Designing a minibinder against a ferritin-like protein

The target is a ferritin-like domain-containing protein from Pseudomonadota.

Target sequence: MLSHQPLAVALAILHIEWMIQAHYTESVRDNQNLDPQFKSLLKHHWMEEAQHARLDTLMVEALAEGLSPREIAETVDEYFQIGEMLDQGLAKQVKYGADSFTKATERNLSEWEHKQFMAVQHQANRWTYLGSGMTHPNFLATIDQLASEQRERIEEVAPAFC

Starting binder sequence: SKKEEELKKALKIIIAVLILYQEALDRDIEAVRKSDEDEEIKKELINALRIPDDKLSILRKVAKDIINQ

Backbone model:
Amino acid sequence: MLSHQPLAVALAILHIEWMIQAHYTESVRDNQNLDPQFKSLLKHHWMEEAQHARLDTLMVEALAEGLSPREIAETVDEYFQIGEMLDQGLAKQVKYGADSFTKATERNLSEWEHKQFMAVQHQANRWTYLGSGMTHPNFLATIDQLASEQRERIEEVAPAFC
Amino acid sequence: SKKEEELKKALKIIIAVLILYQEALDRDIEAVRKSDEDEEIKKELINALRIPDDKLSILRKVAKDIINQ
Repeated sequence: MLSHQPLAVALAILHIEWMIQAHYTESVRDNQNLDPQFKSLLKHHWMEEAQHARLDTLMVEALAEGLSPREIAETVDEYFQIGEMLDQGLAKQVKYGADSFTKATERNLSEWEHKQFMAVQHQANRWTYLGSGMTHPNFLATIDQLASEQRERIEEVAPAFC
Repeated sequence: SKKEEELKKALKIIIAVLILYQEALDRDIEAVRKSDEDEEIKKELINALRIPDDKLSILRKVAKDIINQ
């Protein structure tokens, strides 16, 4: 039962938006192989996308106004539940990828090799979709404004996804 | 299962946001294609923009699979 669904969904969306910004930063802004002219051209376009994360931050703050520390903790519980459901789906995605790899290469993996392939690929997906958002400085700063205990709680959980 | 249906509603909202985000990235890619920039520059920009777009596509597929179970 999701008693704080609007705020929990807003946190999940904010997490995803900062996750995407982090991957853009790694792929484009901080990429030393890209010409500075490319970075300058993309700056204008990316500033428009950054406004969505700023607006969602303000929405989170507005939705959280007047909530007790207990209600914020319950919201974070619901945010974790959404993340857990996505994590289970990410594990299934890895299984489908492992099956396709076996067929494409015609290489038969031992049971141990198959298990290691699954674990490594699942952990990479956890970082990409869960850990990178959970540990994003701007996401954590927003959580900290709501409740510093919940920021600490997310930081304690995050290593499982990094 | 009532909890499961509530979580699926949350994922439907998330998917709607992912679609809007991907439409914004697709507009950026198209704007690069139509620009007066050198073709080598365009290729590198589009490749960089596809990285976040591909990640969103995977997340949408994962969320859709959960909803359809």

Every structure and outcome here comes from computer prediction, and none from laboratory measurement.

How does A10E/A31L change predicted affinity for the target? In the binder's first helix, Ala10 rests on target Ile82 and Ala31 grazes target His45. The pair probably lowers it sharply, and no reliable complex is predicted. A charge against greasy Ile82 is a plausible cause, though Leu31 could also be responsible.

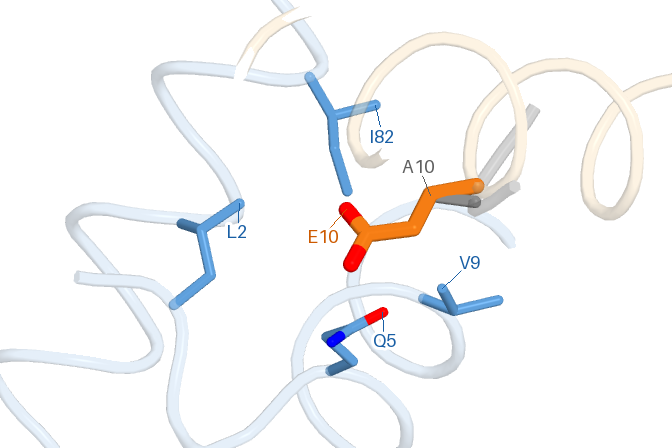
A10E beside target Gln5, Val9 and Ile82, with the old side chain gray, the new one orange and target residues blue. Throughout, dashed lines are the polar contacts of just the one model drawn; the text goes by what most predictions agree on, which may be fewer bonds.

Is any binding penalty expected from A10L/I13V/K55R? Binder Ala10 and Ile13 touch target Ile82 and Val9, respectively, while Lys55, in the second helix, lies against target His23, Thr128 and Tyr129. None is predicted, and no bonus either. Leu10 adds target Gln5 and Val9, and Val13 and Arg55 keep the old partners. These substitutions largely preserve the chemistry, and the starting design stays.

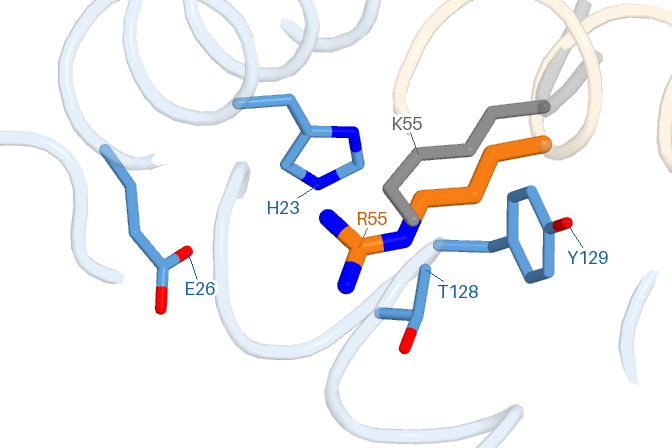
K55R with target His23, Thr128 and Tyr129.

Is the binder predicted to bind better or worse after L56Q/V62Q? In its second helix, Leu56 meets target Ile20 and Val62 covers target Gly89. Much worse, the prediction says, with no trustworthy pose to inspect. Both substitutions put polar amides where hydrocarbon met the target, and burying an amide without hydrogen-bond partners is likely costly.

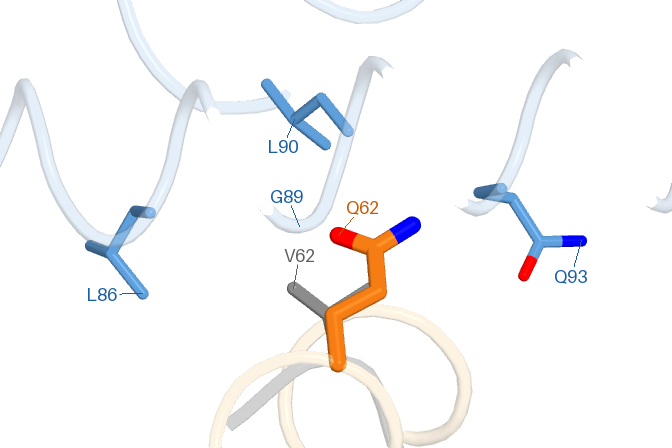
V62Q near target Leu86, Gly89 and Leu90.

What does E6Q/K55R/A63Q do to computed affinity? Binder Glu6 holds the target's N-terminus at Met1, Leu2 and Gln5, Lys55 hydrogen-bonds through its backbone to target Tyr129, and Ala63 has no lasting contact. It probably lowers it greatly. Gln6 keeps only Leu2, Arg55 just brushes Thr128 and Tyr129, and Gln63 finds no partner. Binder Ile13, Leu56 and Leu59 lose hydrophobic contacts, suggesting a shifted binder, though no single substitution can be blamed.

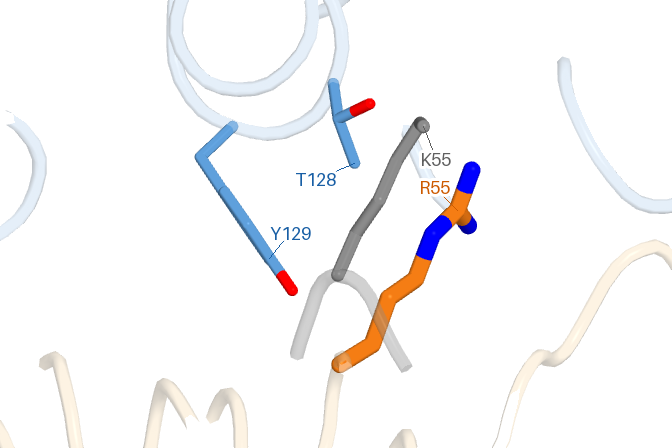
K55R by target Thr128 and Tyr129, with the old binder overlaid on the new pose.

Does K3R/A24S/K55H carry a predicted binding penalty? Binder Lys3 skims target Gln81, Ala24 sits against target Glu49, and Lys55 lies on target His23, Thr128 and Tyr129. No, the prediction is a bonus. Arg3 hydrogen-bonds to Gln81 and Ser24 to target Glu48, while His55 retains the lysine's contacts. The added hydrogen bonds may explain the gain, and all three substitutions carry forward in the best design so far.

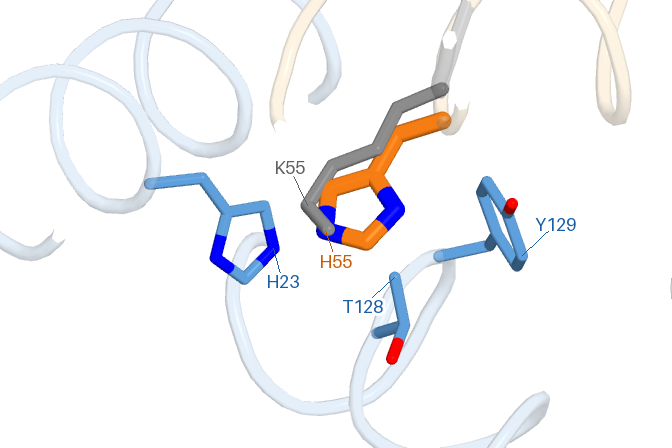
K55H with target His23, Thr128 and Tyr129.

Is predicted binding better or worse with E6K/S24I? Binder Glu6 touches target Met1 and Leu2, and Ser24 has its hydrogen bond to target Glu48. Worse, apparently, in the model. Lys6 contacts Leu2 and Gln5, and Ile24 leans on target His52. Isoleucine has no hydroxyl to offer Glu48, which may matter, but so may the charge reversal at position 6.

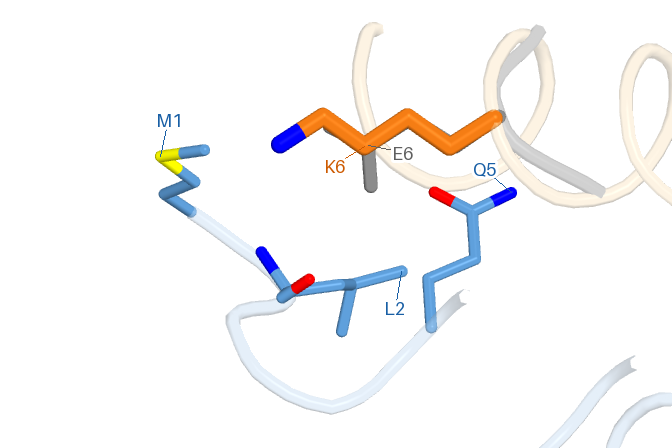
E6K near target Met1, Leu2 and Gln5.

How does modelled affinity respond to L56K/I58L? Binder Leu56 rests on target Ile20, and Ile58 on target Tyr129. It is predicted to fall steeply. Lys56 has no stable contact, Leu58 moves to target Leu90, Gln93 and Asn125, and several first-helix contacts rearrange. Both designs with a polar residue at 56 fare very poorly, hinting that it should stay hydrophobic, although each includes a second substitution.

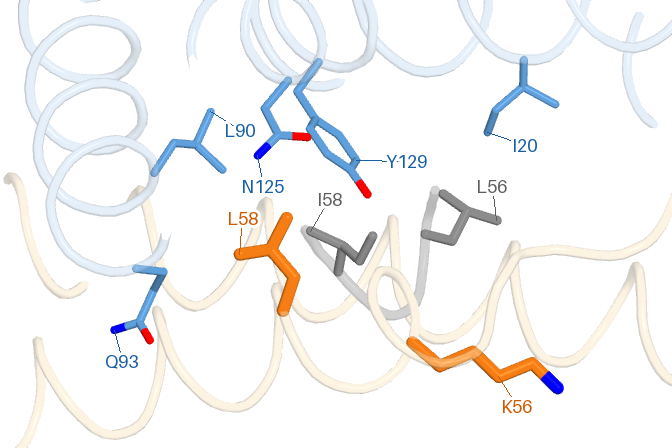
L56K/I58L among target Ile20, Leu90, Gln93, Asn125 and Tyr129.

Any computed binding penalty from Y21K/P52I? Binder Tyr21 lies across target Ile16, Glu17 and Ile20, hydrogen-bonding to Glu17, and Pro52 in the second helix touches target Tyr24. None; the model predicts a bonus. Lys21 forms salt bridges with target Glu17 and Glu49 and a hydrogen bond to His52, while still touching Ile20. Ile52 contacts both target His23 and Tyr24. Lysine seems well matched to this acidic spot, and removing a proline may steady the helix. Both join the best design so far.

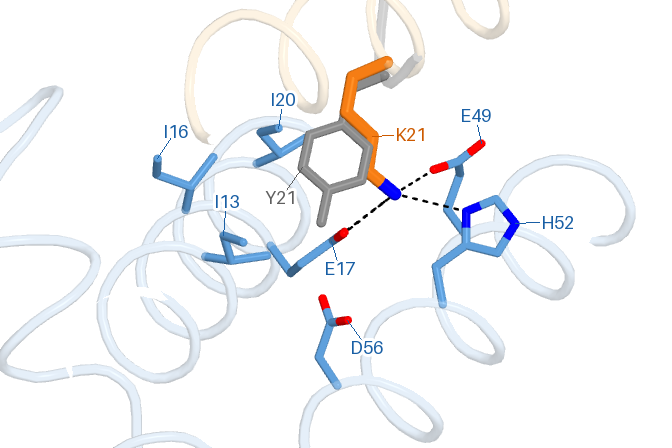
Y21K with target Glu17, Ile20, Glu49 and His52.

Would the binder be expected to hold on better or worse after E6Q/L45Y? Its Glu6 touches target Leu2 and Gln5, and Leu45 sits on target Leu34 and Phe38. Neither; predicted binding is similar, so the pair is left behind. Gln6 stays with the same partners, and Tyr45 reaches additionally to target Val28 and Asn31, with no evident benefit. Being tolerated here, E6Q seems unlikely to explain the earlier E6Q/K55R/A63Q result alone.

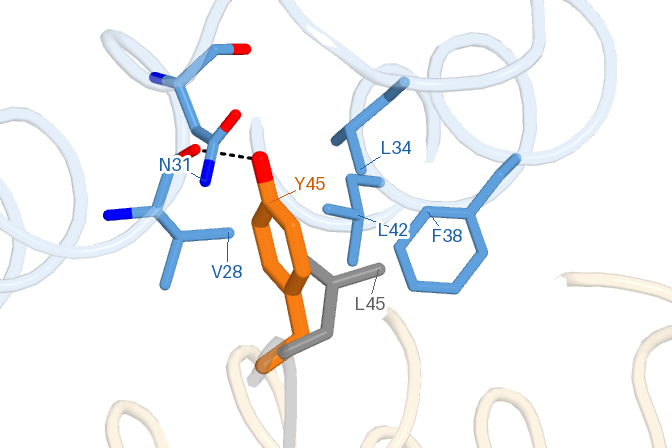
L45Y with target Val28, Asn31, Leu34 and Phe38.

How does D28E/I41Y change predicted affinity? Binder Asp28 touches target Leu42 and hydrogen-bonds to His45, while Ile41 meets target Phe38. It probably leaves it unchanged. Glu28 keeps the hydrogen bond but comes close to the like charge of target Glu48. Tyr41 adds contact with target Leu34 and a hydrogen bond to Asp35. Gain and repulsion may cancel, and neither substitution is kept.

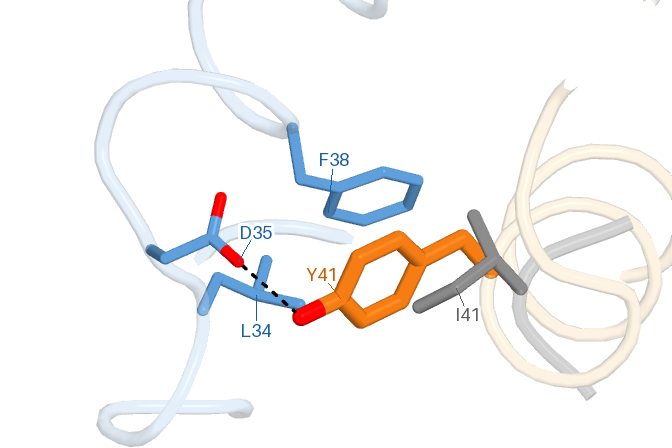
I41Y by target Leu34, Asp35 and Phe38, with the old binder superposed on the new pose.

Is there a cost to modelled binding from K9L/A10I? Binder Lys9 only brushes target Gln5, and Ala10 sits on target Ile82. Yes, a penalty is predicted. Leu9 makes no consistent contact, while Ile10 touches target Gln5, Val9 and Ile82. Leucine reached the same residues in a design that held level, so the contacts do not explain the loss. Isoleucine's branching next to the backbone may suit this helix position less well.

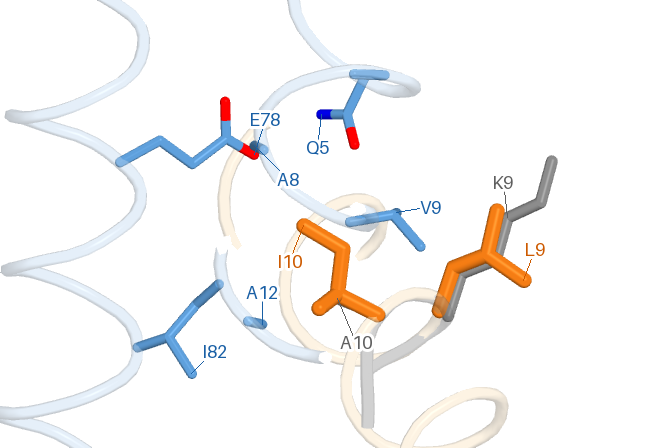
K9L/A10I near target Gln5, Val9 and Ile82.

Is the binder predicted to grip the target more or less tightly after K9R/I13A? Binder Lys9 is just within reach of target Gln5, and Ile13 rests on target Val9. Neither, it should be similar by the model's reckoning. Arg9 remains marginal and Ala13 only grazes Val9. With valine also tolerated at 13, a large side chain seems unnecessary there. The best design so far stands.

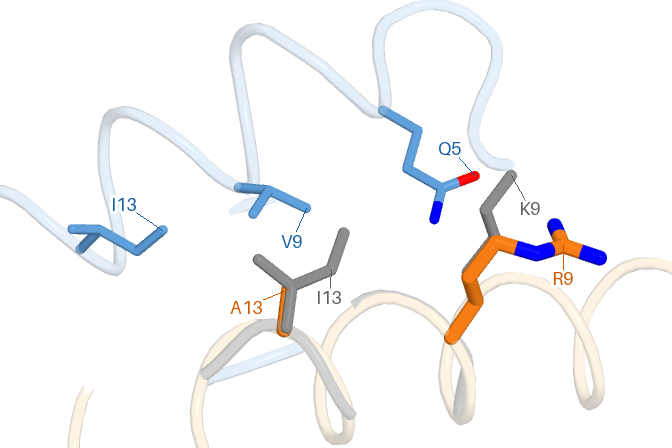
K9R/I13A with target Gln5, Val9 and Ile13.

What happens to computed affinity with K42W/K61Y? In the binder's second helix, Lys42 touches target Phe38, and Lys61 lightly meets target Gln93 and Tyr96. It probably drops. Trp42 lies against Phe38 and target Leu41, and Tyr61 against Gln93. These added contacts leave the decline unexplained, though binder Ile14 does lose its contact with target Ile16.

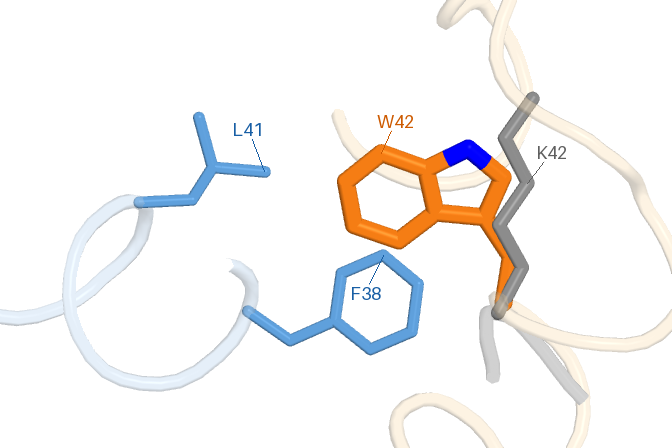
K42W beside target Phe38 and Leu41.

Any penalty to predicted binding from A10I/I41F/H55L? Binder Ala10 contacts target Ile82, Ile41 contacts Phe38, and His55 contacts Thr128 and Tyr129. Yes, the model expects one. Ile10 again adds target Gln5 and Val9, Phe41 adds Asp35, and Leu55 adds His23. Since both designs containing A10I lose ground, it is a suspect, but it is never tested alone.

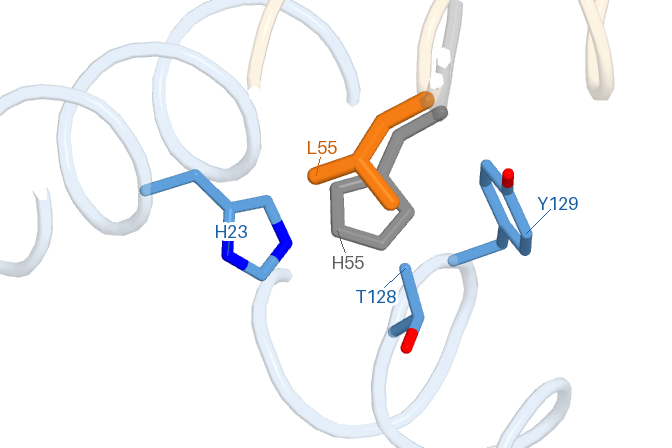
H55L with target His23, Thr128 and Tyr129.

Would the binder be predicted to bind better or worse after D28R/E44Q? Its Asp28 touches target Leu42 and hydrogen-bonds to His45, and Glu44 touches target Leu34 and hydrogen-bonds to Asn33. Better, according to the prediction. Arg28 preserves the His45 bond, Gln44 settles on target Phe38, and binder Ser24 regains a hydrogen bond to Glu48 that had lapsed. Shedding negative charge near target Glu48 and Glu49 may help, which fits the lack of gain with glutamate at 28. Both substitutions enter the best design so far.

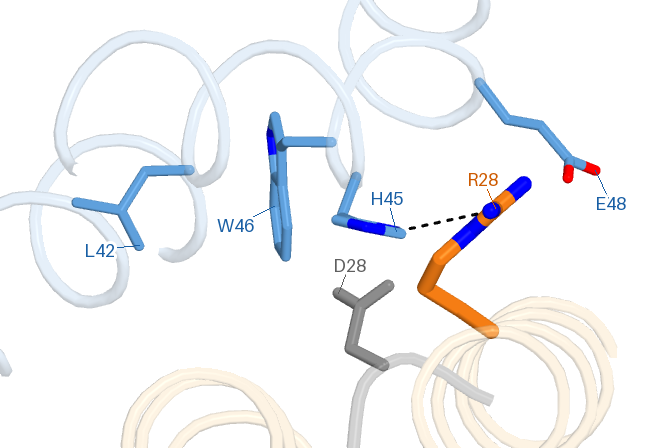
D28R with target Leu42, His45, Trp46 and Glu48.

How does E6R/L25F/V32M change modelled affinity for the target? Binder Glu6 now scarcely reaches target Ser3, Leu25 rests on target Trp46, and Val32 on target His45. It probably lowers it. Arg6 forms a salt bridge with target Glu78, and binder Arg28 gains others with Glu48 and Glu49. However, Phe25 trades Trp46 for His45, Met32 loses touch with the target, and binder Ser24 loses its bond to Glu48. The disturbed fit may outweigh the new charge pairs.

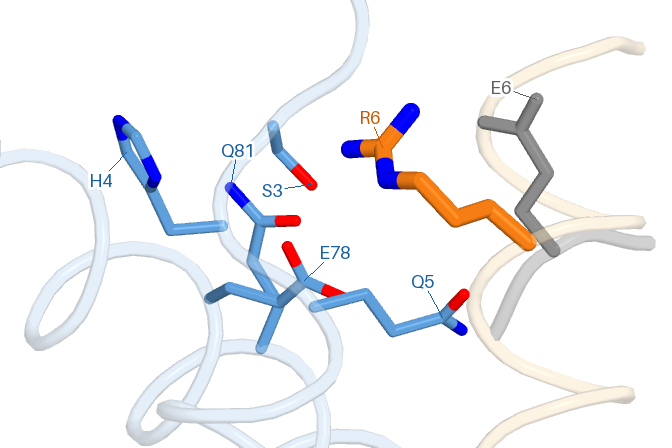
E6R near target Ser3, Gln5 and Glu78.

The best design overall carries K3R/Y21K/A24S/D28R/E44Q/P52I/K55H. It is predicted to bind far better than the starting design, with a confidently modelled interface.

Final binder sequence: SKREEELKKALKIIIAVLILKQESLDRRIEAVRKSDEDEEIKKQLINALRIIDDHLSILRKVAKDIINQ

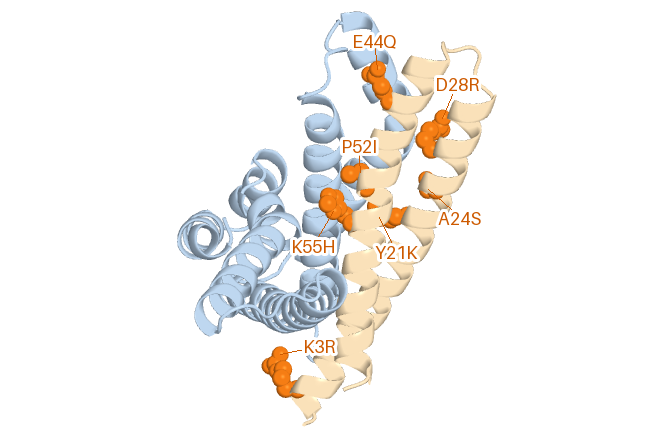
The whole final complex, with the target pale blue, the binder pale orange and side chains that differ from the start as orange spheres.

The predictions favor two binder helices with hydrophobic side chains along much of the contact face. In the first, Leu7, Ala10 and Leu11 cover target Ile82, Met85 and Leu86, Val17 and Leu18 meet target Ile13 and Ile16, and Leu25 meets Trp46. In the second, Ile41 and Leu45 meet target Phe38, Ile52 sits among Ile20, His23, Tyr24 and Trp46, and His55, Ile58 and Leu59 gather around Tyr129. Binder Val62 and Ile66 cover target Gly89.

At the target's acidic sites, the predictions favor positive charges and hydrogen-bond donors. Binder Lys21 pairs with target Glu17 and Glu49, Ser24 bonds to Glu48 and Glu49, Arg27 pairs with Glu48, and Arg28 bonds to nearby His45. Binder Arg3 engages target Glu78 and Gln81.

They weigh against designs with glutamate or isoleucine at binder position 10, polar residues at 56 or 62, a positive charge at 6, or isoleucine at 24. Larger aromatics at 25, 41, 42, 45 and 61 bring no predicted gain. Because every substitution arrives with others, these preferences are inferences from combinations.